# Nanobody design against a Lactiplantibacillus SRPBCC family protein

Target sequence: MTTALFTNQVLTQATPATVRALLADPLNLPAWATAITTVKPTATGYVLQRSGSVFDQPEQLQVTVGADQVVYHSEGGQLGYEIVFTMTPLAERTAVQEEVSLTTTPPSWLPLPLVKPVMQRDFQRKLGQLATLAEEQPNDD

Starting nanobody (both chains numbered sequentially, without antibody numbering): QVQLQESGGGLVQAGGSLRLSCAVSGISVGSSFMYWYRQAPGKQRELVAIIFFGGLAAYADSAKGRFTISRDNTKNTVYLQMDNLKPEDTAVYYCNAVDNGVDYWGQGTQVTVSS

Here is the predicted structure of the unmutated complex.
């Protein structure tokens, strides 16, 4: 059972294919989602490490790549979450939407009304960094 | 053994500042949800501030603009900087952590703000 948290959107000059390629490879995460410091491939996905984590269990990330979407599914961290990125062509730009959800009902210890707006703003900032990174890619892709 | 130990409380005049510390052992402040709560005499315990993954912070309305939660991952310590203190801020302040769904509490530190 999932819990929808928020949706963010950004416009980028990069093509949908360029954005999809960046998202499809989580090794790019430290370049735009800067709290993530280490990404290691595994047989079925990736293991993530975030800055400041000493005793945390390794966060496990699964990536599903579709024609117009990339889906991140994360377990093993303090919260399970899913992010659905949708790339939509819009004339000479690309709209990138992220839909962020918890993979569970909200824990009782998480005061969601206070936390959600802060999370949403931080995710919007990172989505903006993704958009900028995508524009910096060579256009011969 | 997870242990949370608050310090830095005391008596201060209105308009003054205090910095509370919460020294943590047994879990990482960088990967946990860390909270400050307070309880004034005769009142329910109330949330003051949260710091969570990535160093993001959220505040109760009573604390916004005056209090700042922060952490030092190398010292495994969480702080609450309290500025422009008012008599209404008089309370016992508690450090609280949630790690892998498990709750941990410190014993509290007294803050007294005189007019």
């Amino acid at each position: 059972m999932t819990t929808a948290l928020f949706t963010n959107q950004v416009l980028t000059q990069a093509t949908p294919a360029t954005v999809r390629a960046l998202l499809a490879d989580p090794l790019n995460l430290p370049a735009w989602a800067t709290a993530i410091t280490t990404v290691k491939p595994t047989a079925t996905g990736y293991v993530l490490q975030r800055s400041g984590s000493v005793f945390d269990q390794p966060e496990q990330l699964q990536v599903t790549v579709g024609a117009d979407q990339v889906v991140y599914h994360s377990e093993g961290g303090q919260l399970g979450y899913e992010i659905v990125f949708t790339m939509t062509p819009l004339a000479e730009r690309t709209a990138v939407q992220e839909e962020v959800s918890l993979t569970t009902t909200p824990p009782s210890w998480l005061p969601l009304p206070l936390v959600k707006p802060v999370m949403q703003r931080d995710f919007q900032r990172k989505l903006g960094q993704l958009a900028t990174l995508a524009e910096e890619q060579p256009n011969d892709d | 053994q997870v242990q949370l130990q608050e310090s830095g409380g005391g008596l201060v005049q209105a308009g003054g500042s205090l910095r509370l510390s919460c020294a943590v052992s047994g879990i990482s402040v960088g990967s946990s949800f860390m909270y400050w709560y307070r309880q004034a005499p005769g009142k329910q315990r109330e949330l003051v501030a949260i710091i969570f993954f990535g160093g993001l912070a959220a505040y109760a309305d009573s604390a916004k603009g005056r209090f700042t939660i922060s952490r030092d991952n190398t010292k495994n310590t969480v702080y609450l900087q309290m500025d422009n203190l008012k008599p209404e801020d008089t309370a016992v302040y508690y450090c609280n952590a949630v790690d892998n769904g498990v709750d941990y509490w410190g014993q509290g530190t007294q803050v007294t703000v005189s007019s």

All structures and binding outcomes here were estimated computationally, and none was measured.

## Around the target's W109 and P111

The first candidate was Y35->F. The binder's Y35, in CDR1, packed on the target's P111 and hydrogen-bonded to the backbone of W109. The swap improved predicted affinity and was kept. F35 still lay against P111, so the ring seemed to matter more than the hydroxyl, whose bond may not have repaid the cost of shedding water.

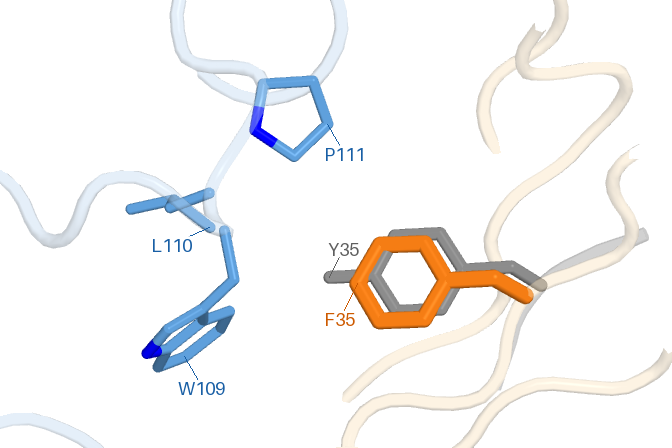
Y35->F near the target's W109, L110 and P111, with the old side chain gray, the new one orange and target residues blue. Only one of the repeated predictions is pictured each time, with dashes for its possible hydrogen bonds; the description keeps to bonds found in a majority of the models.

Next came D103->E in CDR3, where the aspartate grazed the target's W109. Modelled binding improved, and the swap was carried forward. The longer E103 also only grazed W109, while the binder's S28 picked up packing on the target's F55 and its N73 left the target's G52. These shifts did not clearly explain the gain.

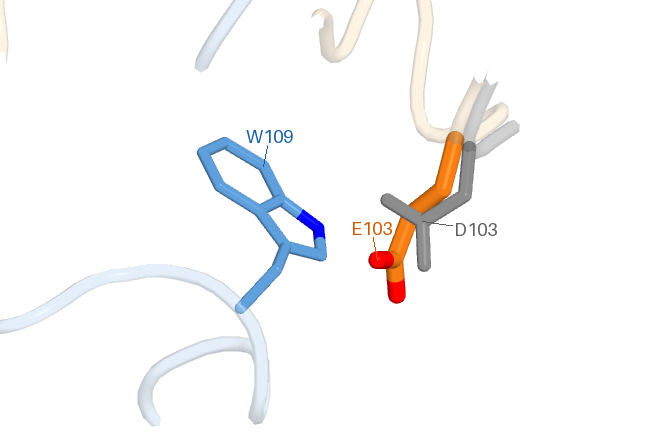
D103->E beside the target's W109.

F33->V/N100->D changed CDR1 and CDR3 together. F33 had packed on the target's Q78, L79, W109 and L110, and N100 had made a backbone hydrogen bond to Q78. The complex showed severely impaired predicted binding. No reliable pose emerged, and this candidate alone could not separate the lost ring from the added charge.

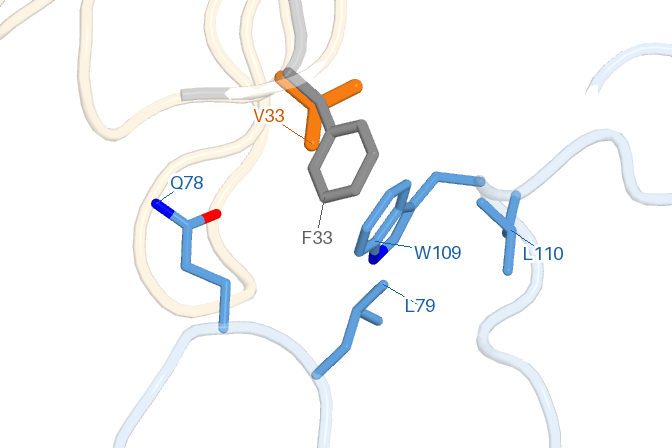
F33->V with the target's Q78, L79, W109 and L110.

V98->L enlarged a CDR3 residue that rested on the target's W109. This binder was expected to bind much less tightly than the best design so far. It could not be placed with confidence, but the space beside the tryptophan may have been too tight for leucine.

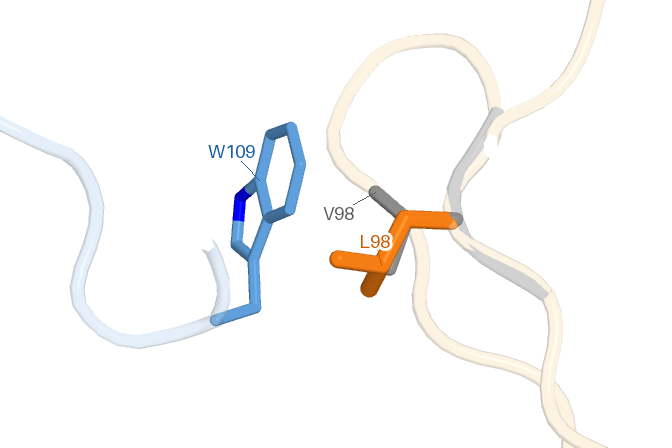
V98->L near the target's W109, with the variant laid onto the earlier design's pose.

F33->I/L56->H replaced the ring lying against the target's Q78, L79, W109 and L110, along with a CDR2 leucine touching its V118 and D122. The pair sharply weakened predicted affinity, and the pose was uncertain. Either the smaller isoleucine or the more polar histidine could have disrupted hydrophobic packing.

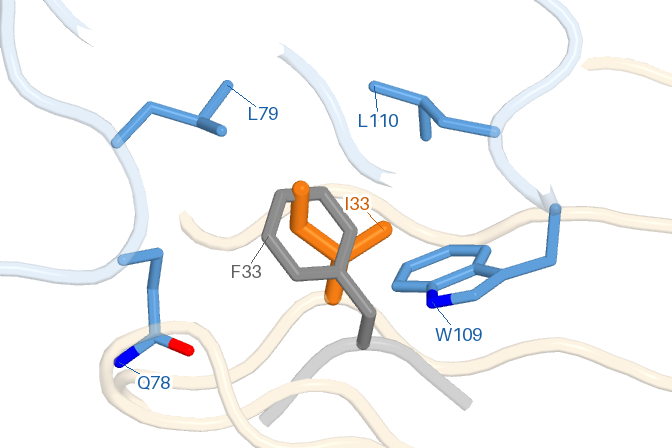
F33->I with the target's Q78, L79, W109 and L110.

## The CDR loops along the target's G77–L79 and L114–V118

In A57->I/N100->Y, the CDR2 alanine had only brushed the target's V118, and N100 had held Q78 through a backbone hydrogen bond. Computed binding improved, and both swaps joined the best design so far. I57 stayed peripheral, while Y100 kept the bond and added packing on the target's Q57, G77 and Q78. That packing plausibly outweighed contacts lost by the binder's S28, F33 and I50, though the two swaps were not separated here.

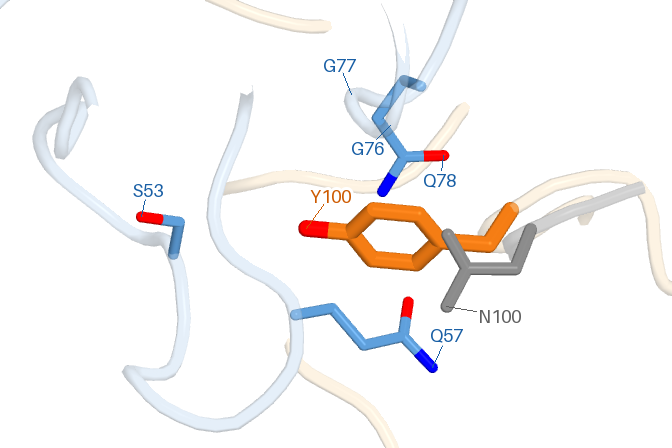
N100->Y with the target's S53, Q57, G76, G77 and Q78.

F33->Y added a hydroxyl to the ring, which now lay on the target's L79, W109 and L110. The modelled complex showed impaired binding. Y33 touched the same residues, so the cost may have come from putting a polar group in a snug, greasy site.

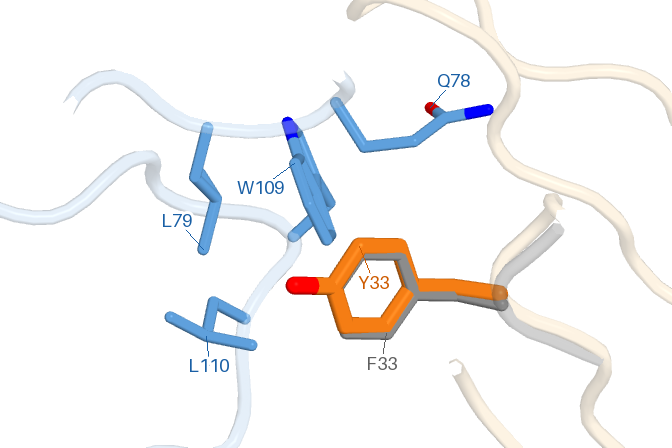
F33->Y with the target's Q78, L79, W109 and L110.

Y100->N removed the ring covering the target's Q57, G77 and Q78 while leaving I57 in place. This binder was predicted to bind less tightly. N100 retained the backbone bond to Q78 but packed only on Q57, suggesting that tyrosine's wider coverage had contributed to the earlier gain.

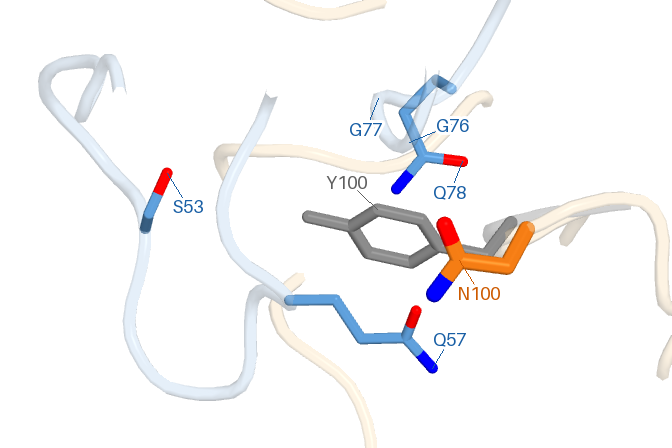
Y100->N with the target's S53, Q57, G76, G77 and Q78.

Y59->E altered a CDR2 residue that scarcely reached the target's L114. It left predicted affinity about as it was and was not kept. E59 was just as marginal, which probably explained why a charge was tolerated.

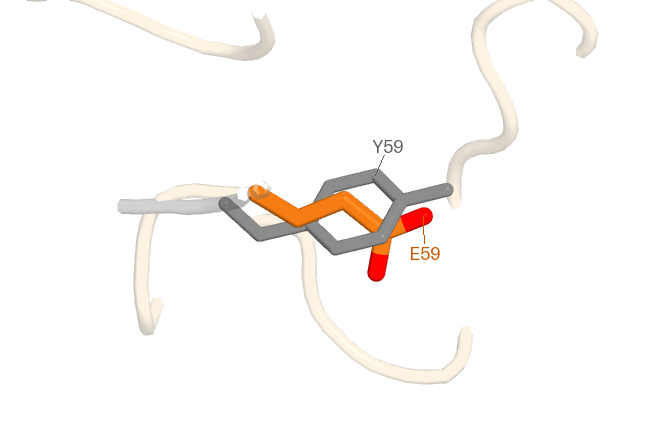
Y59->E, with no target residue close enough to be drawn.

I50->V/Y100->P replaced a CDR2 contact with the target's P111 and the tyrosine on its Q57, G77 and Q78. Modelled binding was greatly reduced. V50 merely brushed V115, and P100 made only glancing contact with G77 and Q78. The binder's residues 31, 99 and 100 all lost their hydrogen bonds to Q78, although its G30 gained one. Proline lacks a backbone NH and restricts loop shape, which may have unsettled these bonds, but the shorter V50 could also have contributed.

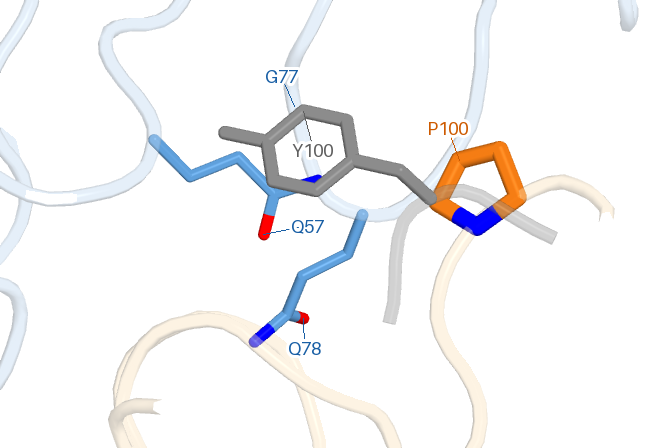
Y100->P with the target's Q57, G77 and Q78, and the old binder laid onto the new pose.

## CDR1 and CDR3 around the target's Q78

F33->L put an aliphatic side chain in place of the ring on the target's L79, W109 and L110. The complex showed impaired binding in the prediction. L33 touched Q78 and W109 but no longer packed on either leucine, so hydrophobicity without the ring's breadth appeared insufficient.

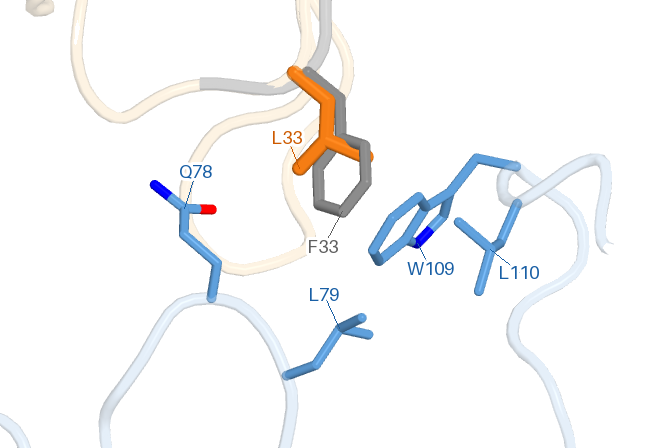
F33->L with the target's Q78, L79, W109 and L110.

D99->S/Y100->N changed neighbors in CDR3. Both had hydrogen-bonded to the target's Q78, and Y100 had also packed on Q57, G77 and Q78. This binder was expected to bind less tightly. S99 lost its bond, and N100 kept only the backbone one. Since Y100->N alone had also been unfavorable, the cost of losing D99 remained unclear.

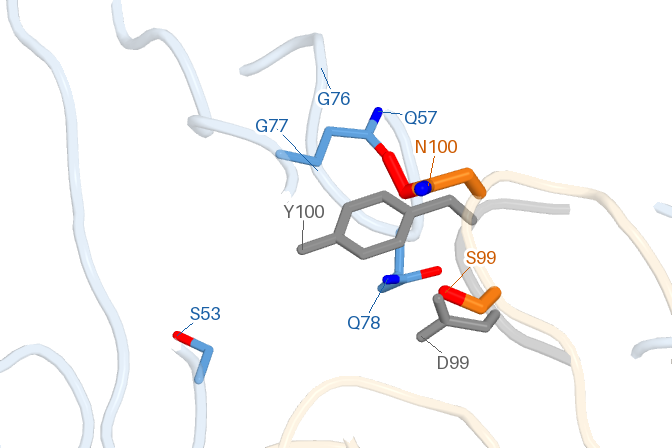
D99->S/Y100->N with the target's S53, Q57, G76, G77 and Q78.

Y100->M set a flexible side chain where the ring met the target's Q57, G77 and Q78. Predicted affinity stayed about the same, and tyrosine was retained. M100 reproduced both the packing and the backbone bond, implying that this site needed reach more than aromaticity.

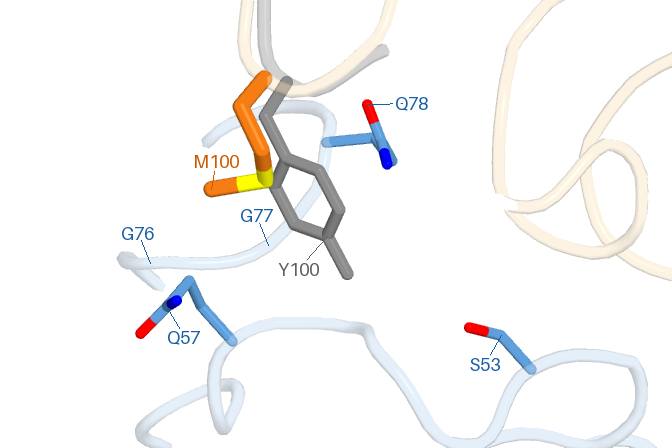
Y100->M with the target's S53, Q57, G76, G77 and Q78.

F33->V, this time alone, shortened the side chain spanning the target's L79, W109 and L110. Computed binding was greatly reduced. V33 reached only W109. The binder's F52 also shifted from the target's V118 and M119 toward L110, and its S28 lost a hydrogen bond to G52. The F33 ring thus seemed to help seat the wider interface.

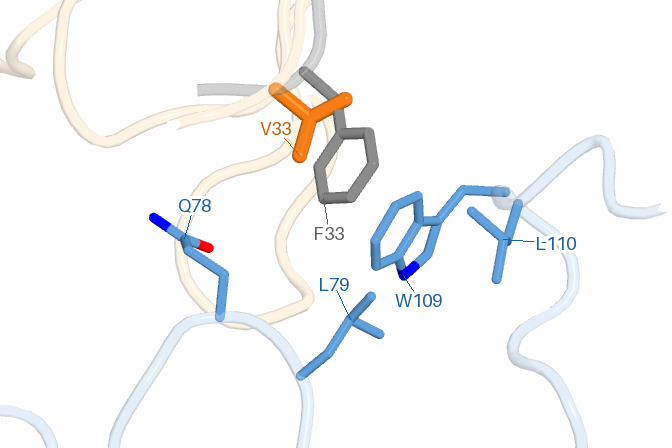
F33->V with the target's Q78, L79, W109 and L110.

S32->R/Y59->G changed two fringe residues, one in CDR1 grazing the target's Q78 and one in CDR2 grazing L114. The predicted complex showed impaired binding. R32 formed a salt bridge with the target's D56 and packed on Q78, but the binder's S31 lost its backbone bond to Q78. G59 remained marginal. Arginine may have displaced CDR1, or glycine may have loosened CDR2.

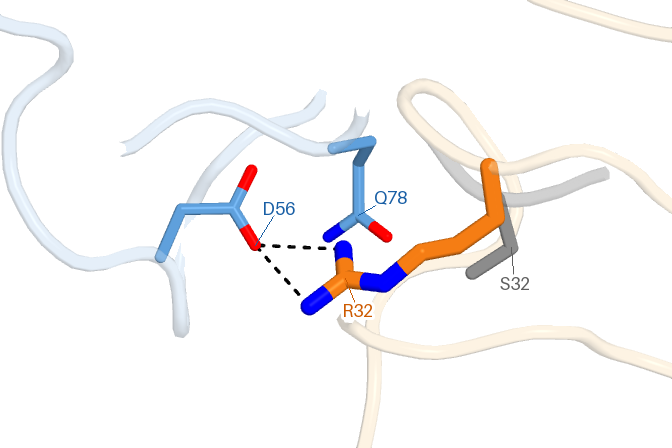
S32->R with the target's D56 and Q78.

S31->N changed a CDR1 residue that packed on the target's S53 and bonded to Q78 through its backbone. This binder was predicted to bind about as tightly as the best design so far, and the swap was not adopted. N31 preserved both contacts, probably because a backbone bond depends little on the side chain. The binder's S28 regained packing on the target's F55 without evident benefit.

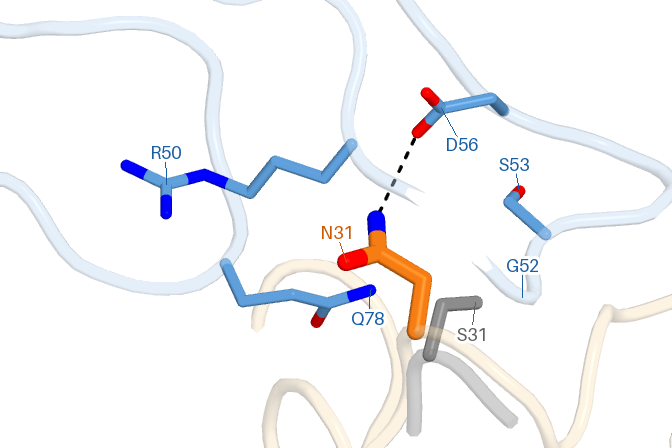
S31->N with the target's R50, G52, S53, D56 and Q78.

## The whole interface

The best design overall carried Y35->F/A57->I/N100->Y/D103->E. It had a confidently modelled interface and far better predicted binding than the start.

Final sequence: QVQLQESGGGLVQAGGSLRLSCAVSGISVGSSFMFWYRQAPGKQRELVAIIFFGGLIAYADSAKGRFTISRDNTKNTVYLQMDNLKPEDTAVYYCNAVDYGVEYWGQGTQVTVSS

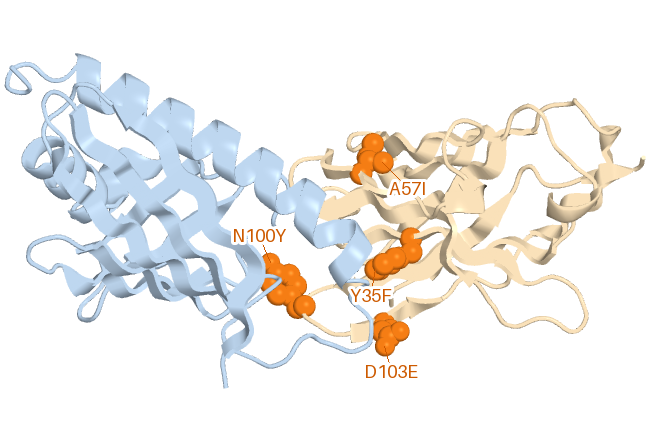
The final complex, with the target pale blue, the binder pale orange and the side chains that differ from the start as orange spheres.

The predictions favored a hydrophobic core built around the binder's F33, spanning the target's L79, W109 and L110. Tyrosine and leucine both fell short there, and valine did so badly. Nearby, they preferred phenylalanine to tyrosine at 35 against P111, and compact valine to leucine at 98 against W109. Glutamate at 103 was also favored, for less obvious reasons. The binder's L47 and I50 helped cover P111, while F52, L56 and A58 lined the target's helical surface from L114 to D122, though none of these was varied alone.

At the target's Q78 loop, the predictions favored a long side chain at binder position 100, either tyrosine or methionine, with hydrogen bonds to Q78 from residues 31, 99 and 100 intact. Asparagine at 31 and glutamate at 59 were tolerated. They argued against shrinking F33, enlarging V98 or shortening residue 100, and against combinations that disturbed the Q78 bonds, even when a new salt bridge formed.